User: The target is flagellar assembly protein H from Eubacteriales, or possibly one domain of it.

Target sequence: MVLEGFDQEAYEKAMKKEGYEDGYQDGKKEEQERGICGLIHSLKEFDIPKGQILQKLQDTYELTEEEARGCIEKYW

Starting nanobody, numbered sequentially along the chain: QVQLQESGGGLVQAGGSLRLSCAASGILFSTVYSAWYRQTPGKQRERIAIIQIDGRTNYVDSVKGRFTISRDDAKNTMYLQMNSLIPEDTAVYYCNLLDMKSPPVSLFWGRGTQVTVSS

Predicted structure:
Amino acid sequence: MVLEGFDQEAYEKAMKKEGYEDGYQDGKKEEQERGICGLIHSLKEFDIPKGQILQKLQDTYELTEEEARGCIEKYW
Amino acid sequence: QVQLQESGGGLVQAGGSLRLSCAASGILFSTVYSAWYRQTPGKQRERIAIIQIDGRTNYVDSVKGRFTISRDDAKNTMYLQMNSLIPEDTAVYYCNLLDMKSPPVSLFWGRGTQVTVSS
Repeated sequence: MVLEGFDQEAYEKAMKKEGYEDGYQDGKKEEQERGICGLIHSLKEFDIPKGQILQKLQDTYELTEEEARGCIEKYW
Repeated sequence: QVQLQESGGGLVQAGGSLRLSCAASGILFSTVYSAWYRQTPGKQRERIAIIQIDGRTNYVDSVKGRFTISRDDAKNTMYLQMNSLIPEDTAVYYCNLLDMKSPPVSLFWGRGTQVTVSS
């Protein structure tokens, strides 16, 4: 019978760790999105050519060209 | 350490002129994008003039023909010549720099100088 030997403490640690990692990744994604949005708006305010904005996004956030174009479209 | 200091603000009658200055230390105007902003009470800060690294300028329509942005690279100072002032030009004026060489970028703001245009 599998019920014997259930380790409640190990189970609770695994669930807590999983919850922490999910929250960390969500916070990281939100921080990056705010950074991308702020960068695009700052460069737009100075009339920086979109090609330079595209390159800056790729360099700063390690985005592909396609991803950076998507960000410009989303936050312009 | 980058520092910006605006000067030249004050009280002026409608139709009058003022010249604002923004002196910089720790960074050269010839290496950055530069702008003048203004903010009236209850409104968002507005970019009104910009000067590019290569010296090209742009203005918002409300100041075009009346205001001139310029810079003196030998003195490391940016200017805003303001002519034909109207009461609607009353605001705090800020200089702002964008340095694209810093990751991701660096923005530097002055403390602002008050311009008040009386009717």

Reply: All structures and outcomes here are computed predictions rather than measurements.

User: Quick check on Asn96→Phe with Leu107→Ser, both in the binder's CDR3: gain, loss, or wash?

Reply: A predicted loss. In the starting design, which is the template, Asn96 rests against the target's Phe46, and Leu107 grazes that ring and target Ser42. The variant has no reliable docked position. A new phenylalanine may crowd Phe46, but the effects of the two changes can't be separated.

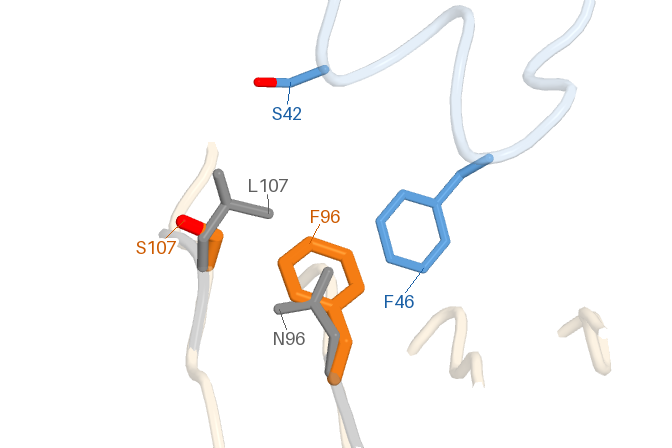
Asn96→Phe and Leu107→Ser laid onto the template's pose near target Ser42 and Phe46, with old side chains gray, new ones orange and target residues blue. Here and below, any dashes link polar atoms that lie close in one sampled model; the description keeps to bonds found in a majority of the models.

User: Does Arg56→Ser in CDR2 weaken or strengthen the binder's grip?

Reply: Neither; the predicted grip is essentially unchanged. Neither side chain keeps a steady contact with the target, which probably explains why removing the charge matters so little. The template keeps Arg56.

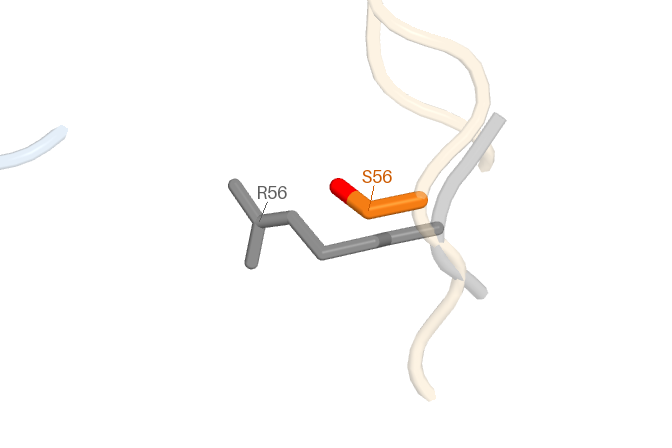
Arg56→Ser, with no target residue close enough to be drawn.

User: Any binding penalty from Leu98→Ala in CDR3?

Reply: Yes, a predicted penalty. Leu98 nestles against the target's Leu43, Phe46 and Ile48, a hydrophobic patch. With alanine, the binder finds no convincing placement, presumably because a methyl group is too short to cover that patch. Leucine stays.

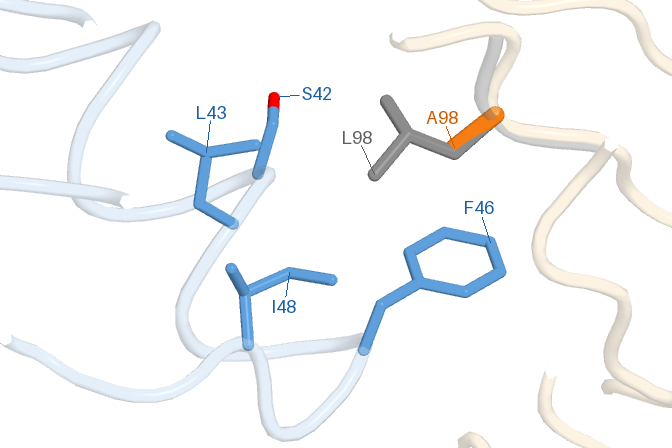
Leu98→Ala laid onto the template's pose, with target Ser42, Leu43, Phe46 and Ile48.

User: And Leu98→Met: good idea or bad idea for binding?

Reply: Neither, really. Predicted binding holds steady. Methionine reaches the same target residues, Leu43, Phe46 and Ile48. Together with the alanine result, this suggests the position needs nonpolar bulk but allows some freedom of shape. With nothing gained, the template keeps leucine.

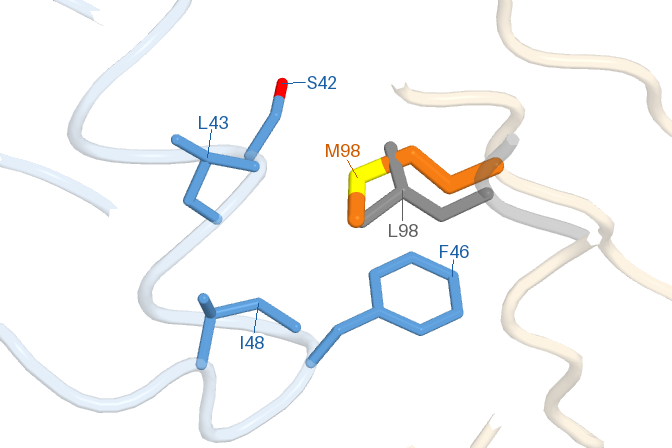
Leu98→Met, with target Ser42, Leu43, Phe46 and Ile48.

User: Tyr33→His in CDR1 plus Leu107→Thr: gain, loss, or wash?

Reply: A predicted gain. Histidine's smaller ring lies against target Phe46 and Ile48, as tyrosine's does, while threonine gives up leucine's faint contact with target Ser42 and Phe46. The binder's Gln52 also gains a hydrogen bond to the backbone of target Asp47. The smaller side chains may let the surfaces settle differently, though neither change can be credited alone. Both enter the template.

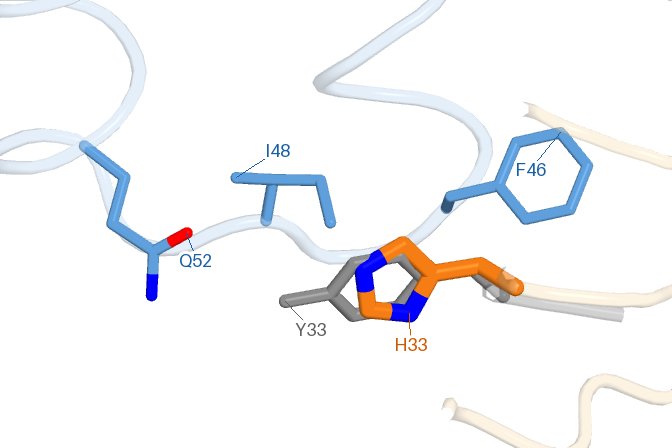
Tyr33→His, with the target's Phe46, Ile48 and Gln52.

User: Does Ser102→Gly in CDR3 weaken or strengthen the grip?

Reply: It strengthens it, by prediction. In the current template Ser102 only brushes target Lys56, whereas Gly102 makes a backbone hydrogen bond to it. Binder Val105 also comes to rest on Lys56. In exchange, binder Pro104 loses its backbone bond to Lys56 and its contact with target Leu39, and binder Gln52 loses its bond to target Asp47.

Glycine allows backbone angles that other residues disfavor, so the loop may fit more comfortably along the target's helix. Gly102 is carried forward.

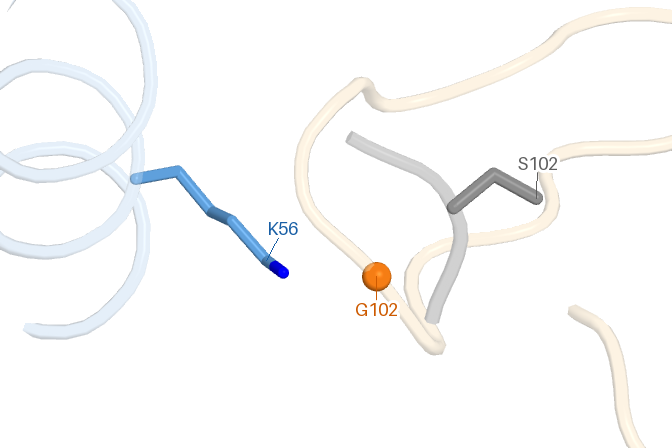
Ser102→Gly near target Lys56, with the old binder laid onto the new pose.

User: Any binding penalty from His33→Thr together with Gly102→Leu?

Reply: Yes, a large predicted penalty. Thr33 still meets target Phe46 but no longer reaches Ile48. Leu102 keeps the backbone bond to target Lys56, and binder Pro104 regains its own. However, binder Ala35, Ile50 and Val105 lose their packing against target Phe46, Asp47 and Lys56, respectively. The shorter side chain at 33, a less flexible loop, or both could be responsible. The template is unchanged.

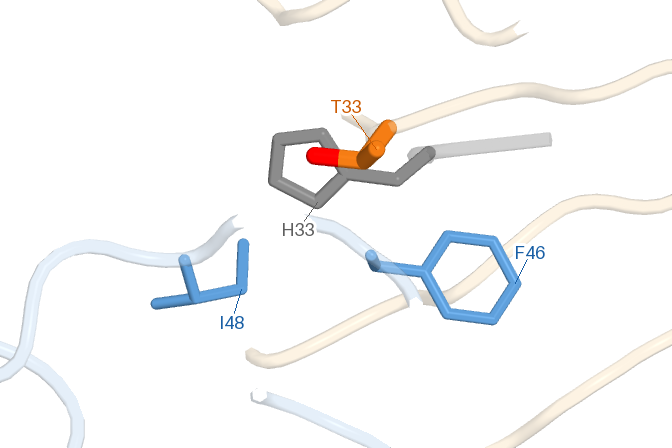
His33→Thr, with target Phe46 and Ile48.

User: Ala35→Asn in CDR1 with Met100→Trp in CDR3: good idea or bad idea?

Reply: Bad idea; predicted binding drops sharply. Ala35 sits against target Phe46. Met100 lies across target Leu43, Ile48 and Lys56 and makes a backbone hydrogen bond to that lysine. The variant has no dependable binding position. Both replacements add bulk where the surfaces already meet, so crowding is plausible at either site. Neither is kept.

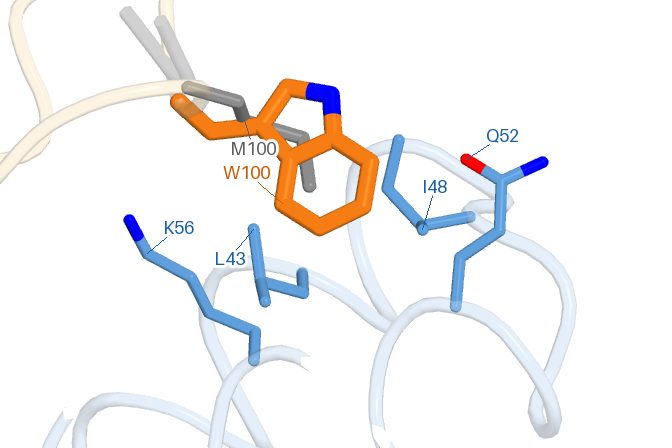
Met100→Trp, with the target's Leu43, Ile48, Gln52 and Lys56.

User: Ser34→Arg in CDR1 and Asn58→Phe in CDR2: gain, loss, or wash?

Reply: A loss, as modelled. Position 34 only skims target Phe46 with either side chain. Asn58 hydrogen-bonds to target Asp47, while phenylalanine cannot and hardly meets it. Binder Gln52 recovers its bond to the Asp47 backbone. Taking a polar partner from the aspartate's side chain may be the cost, but the arginine could contribute too. The template stays as it is.

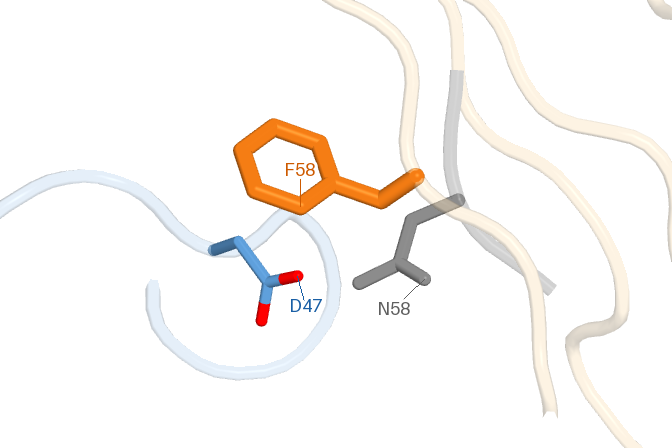
Asn58→Phe, with target Asp47.

User: Does Thr107→Gln weaken or strengthen the grip?

Reply: It strengthens the predicted grip. Threonine has no lasting contact with the target, but glutamine hydrogen-bonds to target Ser42. The binder's framework Tyr37 also gains contact with target Phe46. Glutamine's longer reach and polar tip seem well suited to a hydroxyl beside the hydrophobic patch. Gln107 joins the template.

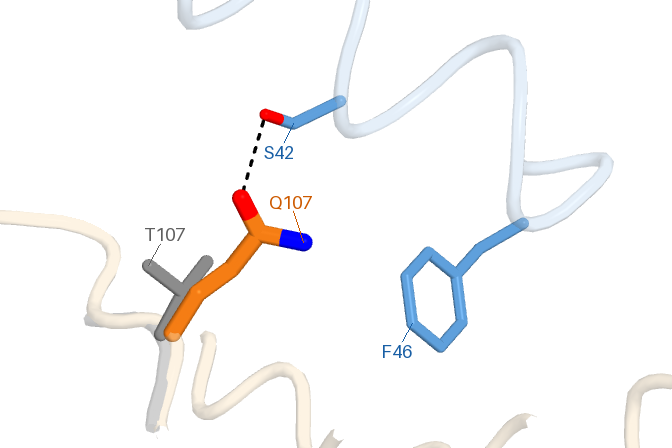
Thr107→Gln, with target Ser42 and Phe46.

User: Any binding penalty from Ile50→Tyr in CDR2?

Reply: None; it's a predicted bonus. Tyrosine keeps isoleucine's packing against target Phe46 and Asp47 and adds a hydrogen bond to Asp47. Meanwhile, that aspartate loses its salt bridge with the binder's framework Arg47 and its hydrogen bond with binder Asn58, and binder Tyr37 slips off Phe46. A side chain that both packs and bonds here appears to outweigh those losses. The template takes Tyr50.

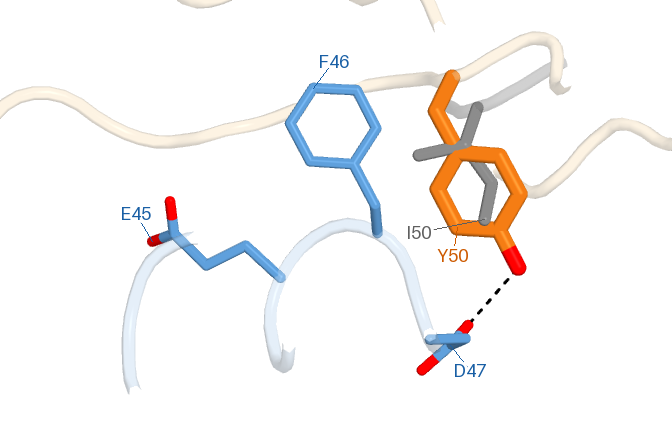
Ile50→Tyr, with target Glu45, Phe46 and Asp47.

User: Tyr50→Phe, then: good idea or bad idea?

Reply: Bad idea; computed binding drops. Phenylalanine still lies against target Phe46 and Asp47, but the hydrogen bond to Asp47 is gone, as is binder Tyr37's packing against target Glu45. The two side chains differ only by a hydroxyl, so this supports the idea that tyrosine's advantage depends on that bond. Tyr50 stays.

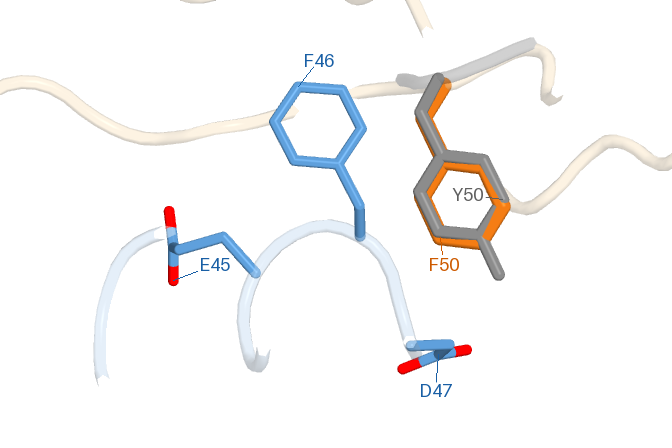
Tyr50→Phe, with target Glu45, Phe46 and Asp47.

User: Quick check on Leu98→Ala in the current template: gain, loss, or wash?

Reply: A large predicted loss. Leu98 still covers target Leu43, Phe46 and Ile48, and shortening it again leaves the binder without a reliable placement. The improvements elsewhere apparently can't substitute for this hydrophobic contact, so leucine remains.

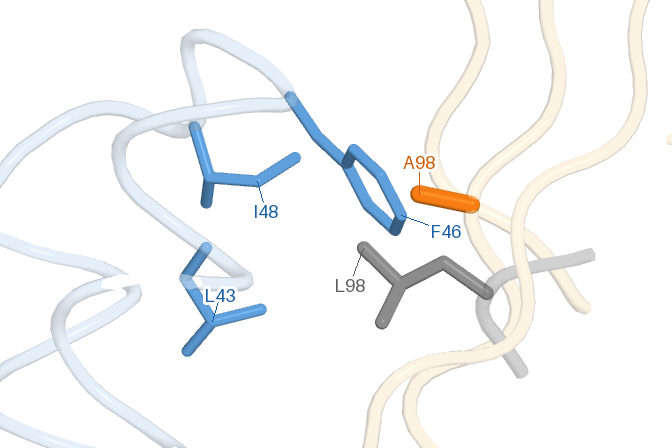
Leu98→Ala, with target Leu43, Phe46 and Ile48.

User: Does Pro103→Ile in CDR3 weaken or strengthen the grip?

Reply: It weakens the predicted grip greatly. Pro103 only grazes target Lys56, Asp59 and Thr60, yet with isoleucine no credible complex emerges. Such light contacts don't explain the result. Proline restricts the backbone, so it may hold the loop in a shape that positions its neighbors. The template keeps it.

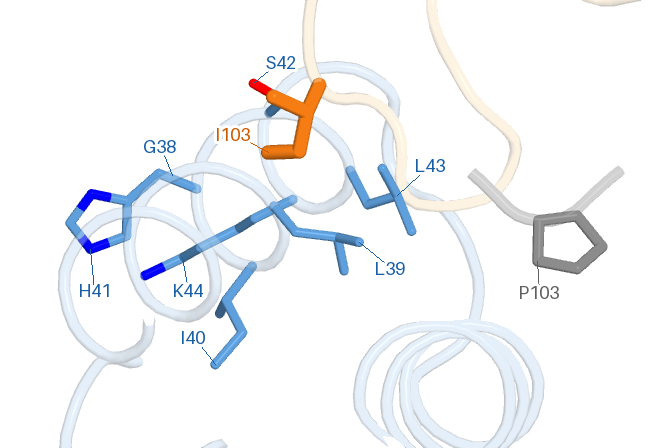
Pro103→Ile laid onto the template's pose, with the target's stretch from Gly38 to Lys44.

User: Any binding penalty from His33→Val combined with Leu98→Ala?

Reply: Yes, a heavy one is predicted. His33 and Leu98 both lean on target Phe46 and Ile48, with Leu98 also reaching Leu43, and the variant's placement is uncertain. Leu98→Ala alone already causes a large predicted loss, so this says little about valine at 33. Neither change is adopted.

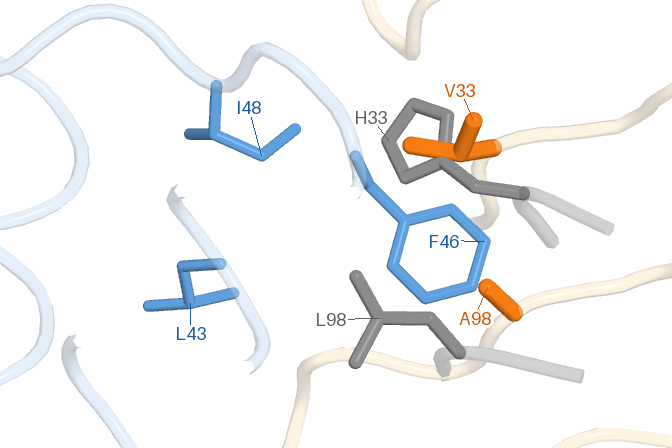
His33→Val and Leu98→Ala, with target Leu43, Phe46 and Ile48.

User: Ala35→Thr: good idea or bad idea for binding?

Reply: Bad idea; modelled binding falls steeply. Alanine's methyl group sits against target Phe46, and with threonine the binder has no well-defined position on the target. There may be no room for a branched, partly polar side chain beside that ring. This would fit the earlier variant containing Asn35, although that one also changes Met100. Alanine stays.

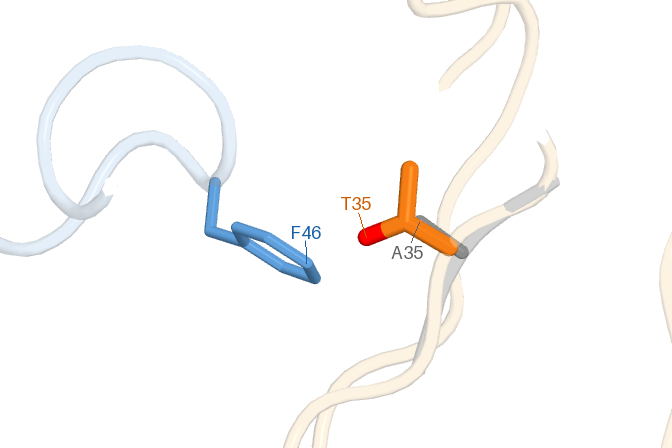
Ala35→Thr laid onto the template's pose, with target Phe46.

User: And Ala35→Pro: gain, loss, or wash?

Reply: A large predicted loss. Alanine's contact with target Phe46 again gives way to an uncertain placement. Proline is nonpolar, but it is bulkier than alanine and lacks the backbone NH that normally helps pair a beta strand. It could crowd Phe46 or distort the binder itself. The template keeps Ala35.

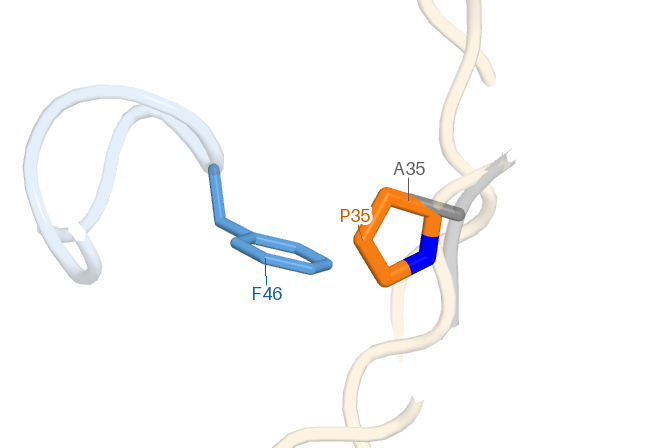
Ala35→Pro laid onto the template's pose, with target Phe46.

User: Which design comes out best overall?

Reply: The template carrying Tyr33→His, Ile50→Tyr, Ser102→Gly and Leu107→Gln, the last by way of threonine. It is predicted to bind far better than the starting design, though confidence in its modelled interface is only moderate.

Final sequence: QVQLQESGGGLVQAGGSLRLSCAASGILFSTVHSAWYRQTPGKQRERIAYIQIDGRTNYVDSVKGRFTISRDDAKNTMYLQMNSLIPEDTAVYYCNLLDMKGPPVSQFWGRGTQVTVSS

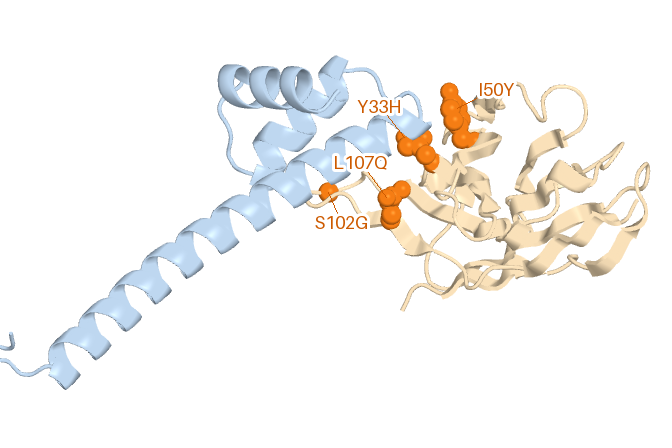
The whole final complex, with the target pale blue, the binder pale orange and the side chains that differ from the start as orange spheres.

User: So what does this target want from a binder?

Reply: The predictions favor close packing around the target's Phe46 and its hydrophobic neighbors Leu43 and Ile48. That means a substantial nonpolar side chain at binder position 98, leucine or methionine, and a small alanine at 35. His33 and Met100 extend the cover, although neither is changed in isolation.

Around that patch, they favor polar groups long enough to reach a partner: binder Tyr50 for target Asp47, and binder Gln107 for target Ser42. The best design also has hydrogen bonds from framework Tyr37 and Arg47 to target Glu45, and from binder Gln52 to the Phe46 backbone. In CDR3, the predictions favor a flexible Gly102 next to a rigid Pro103, with the backbone at 100 and 102 bonding to target Lys56, and Val105 resting on target Leu39 and Lys56.

They disfavor shrinking Leu98 to alanine, putting threonine or proline at 35, removing the hydroxyl of Tyr50, and swapping Pro103 for isoleucine, however lightly that proline touches the target.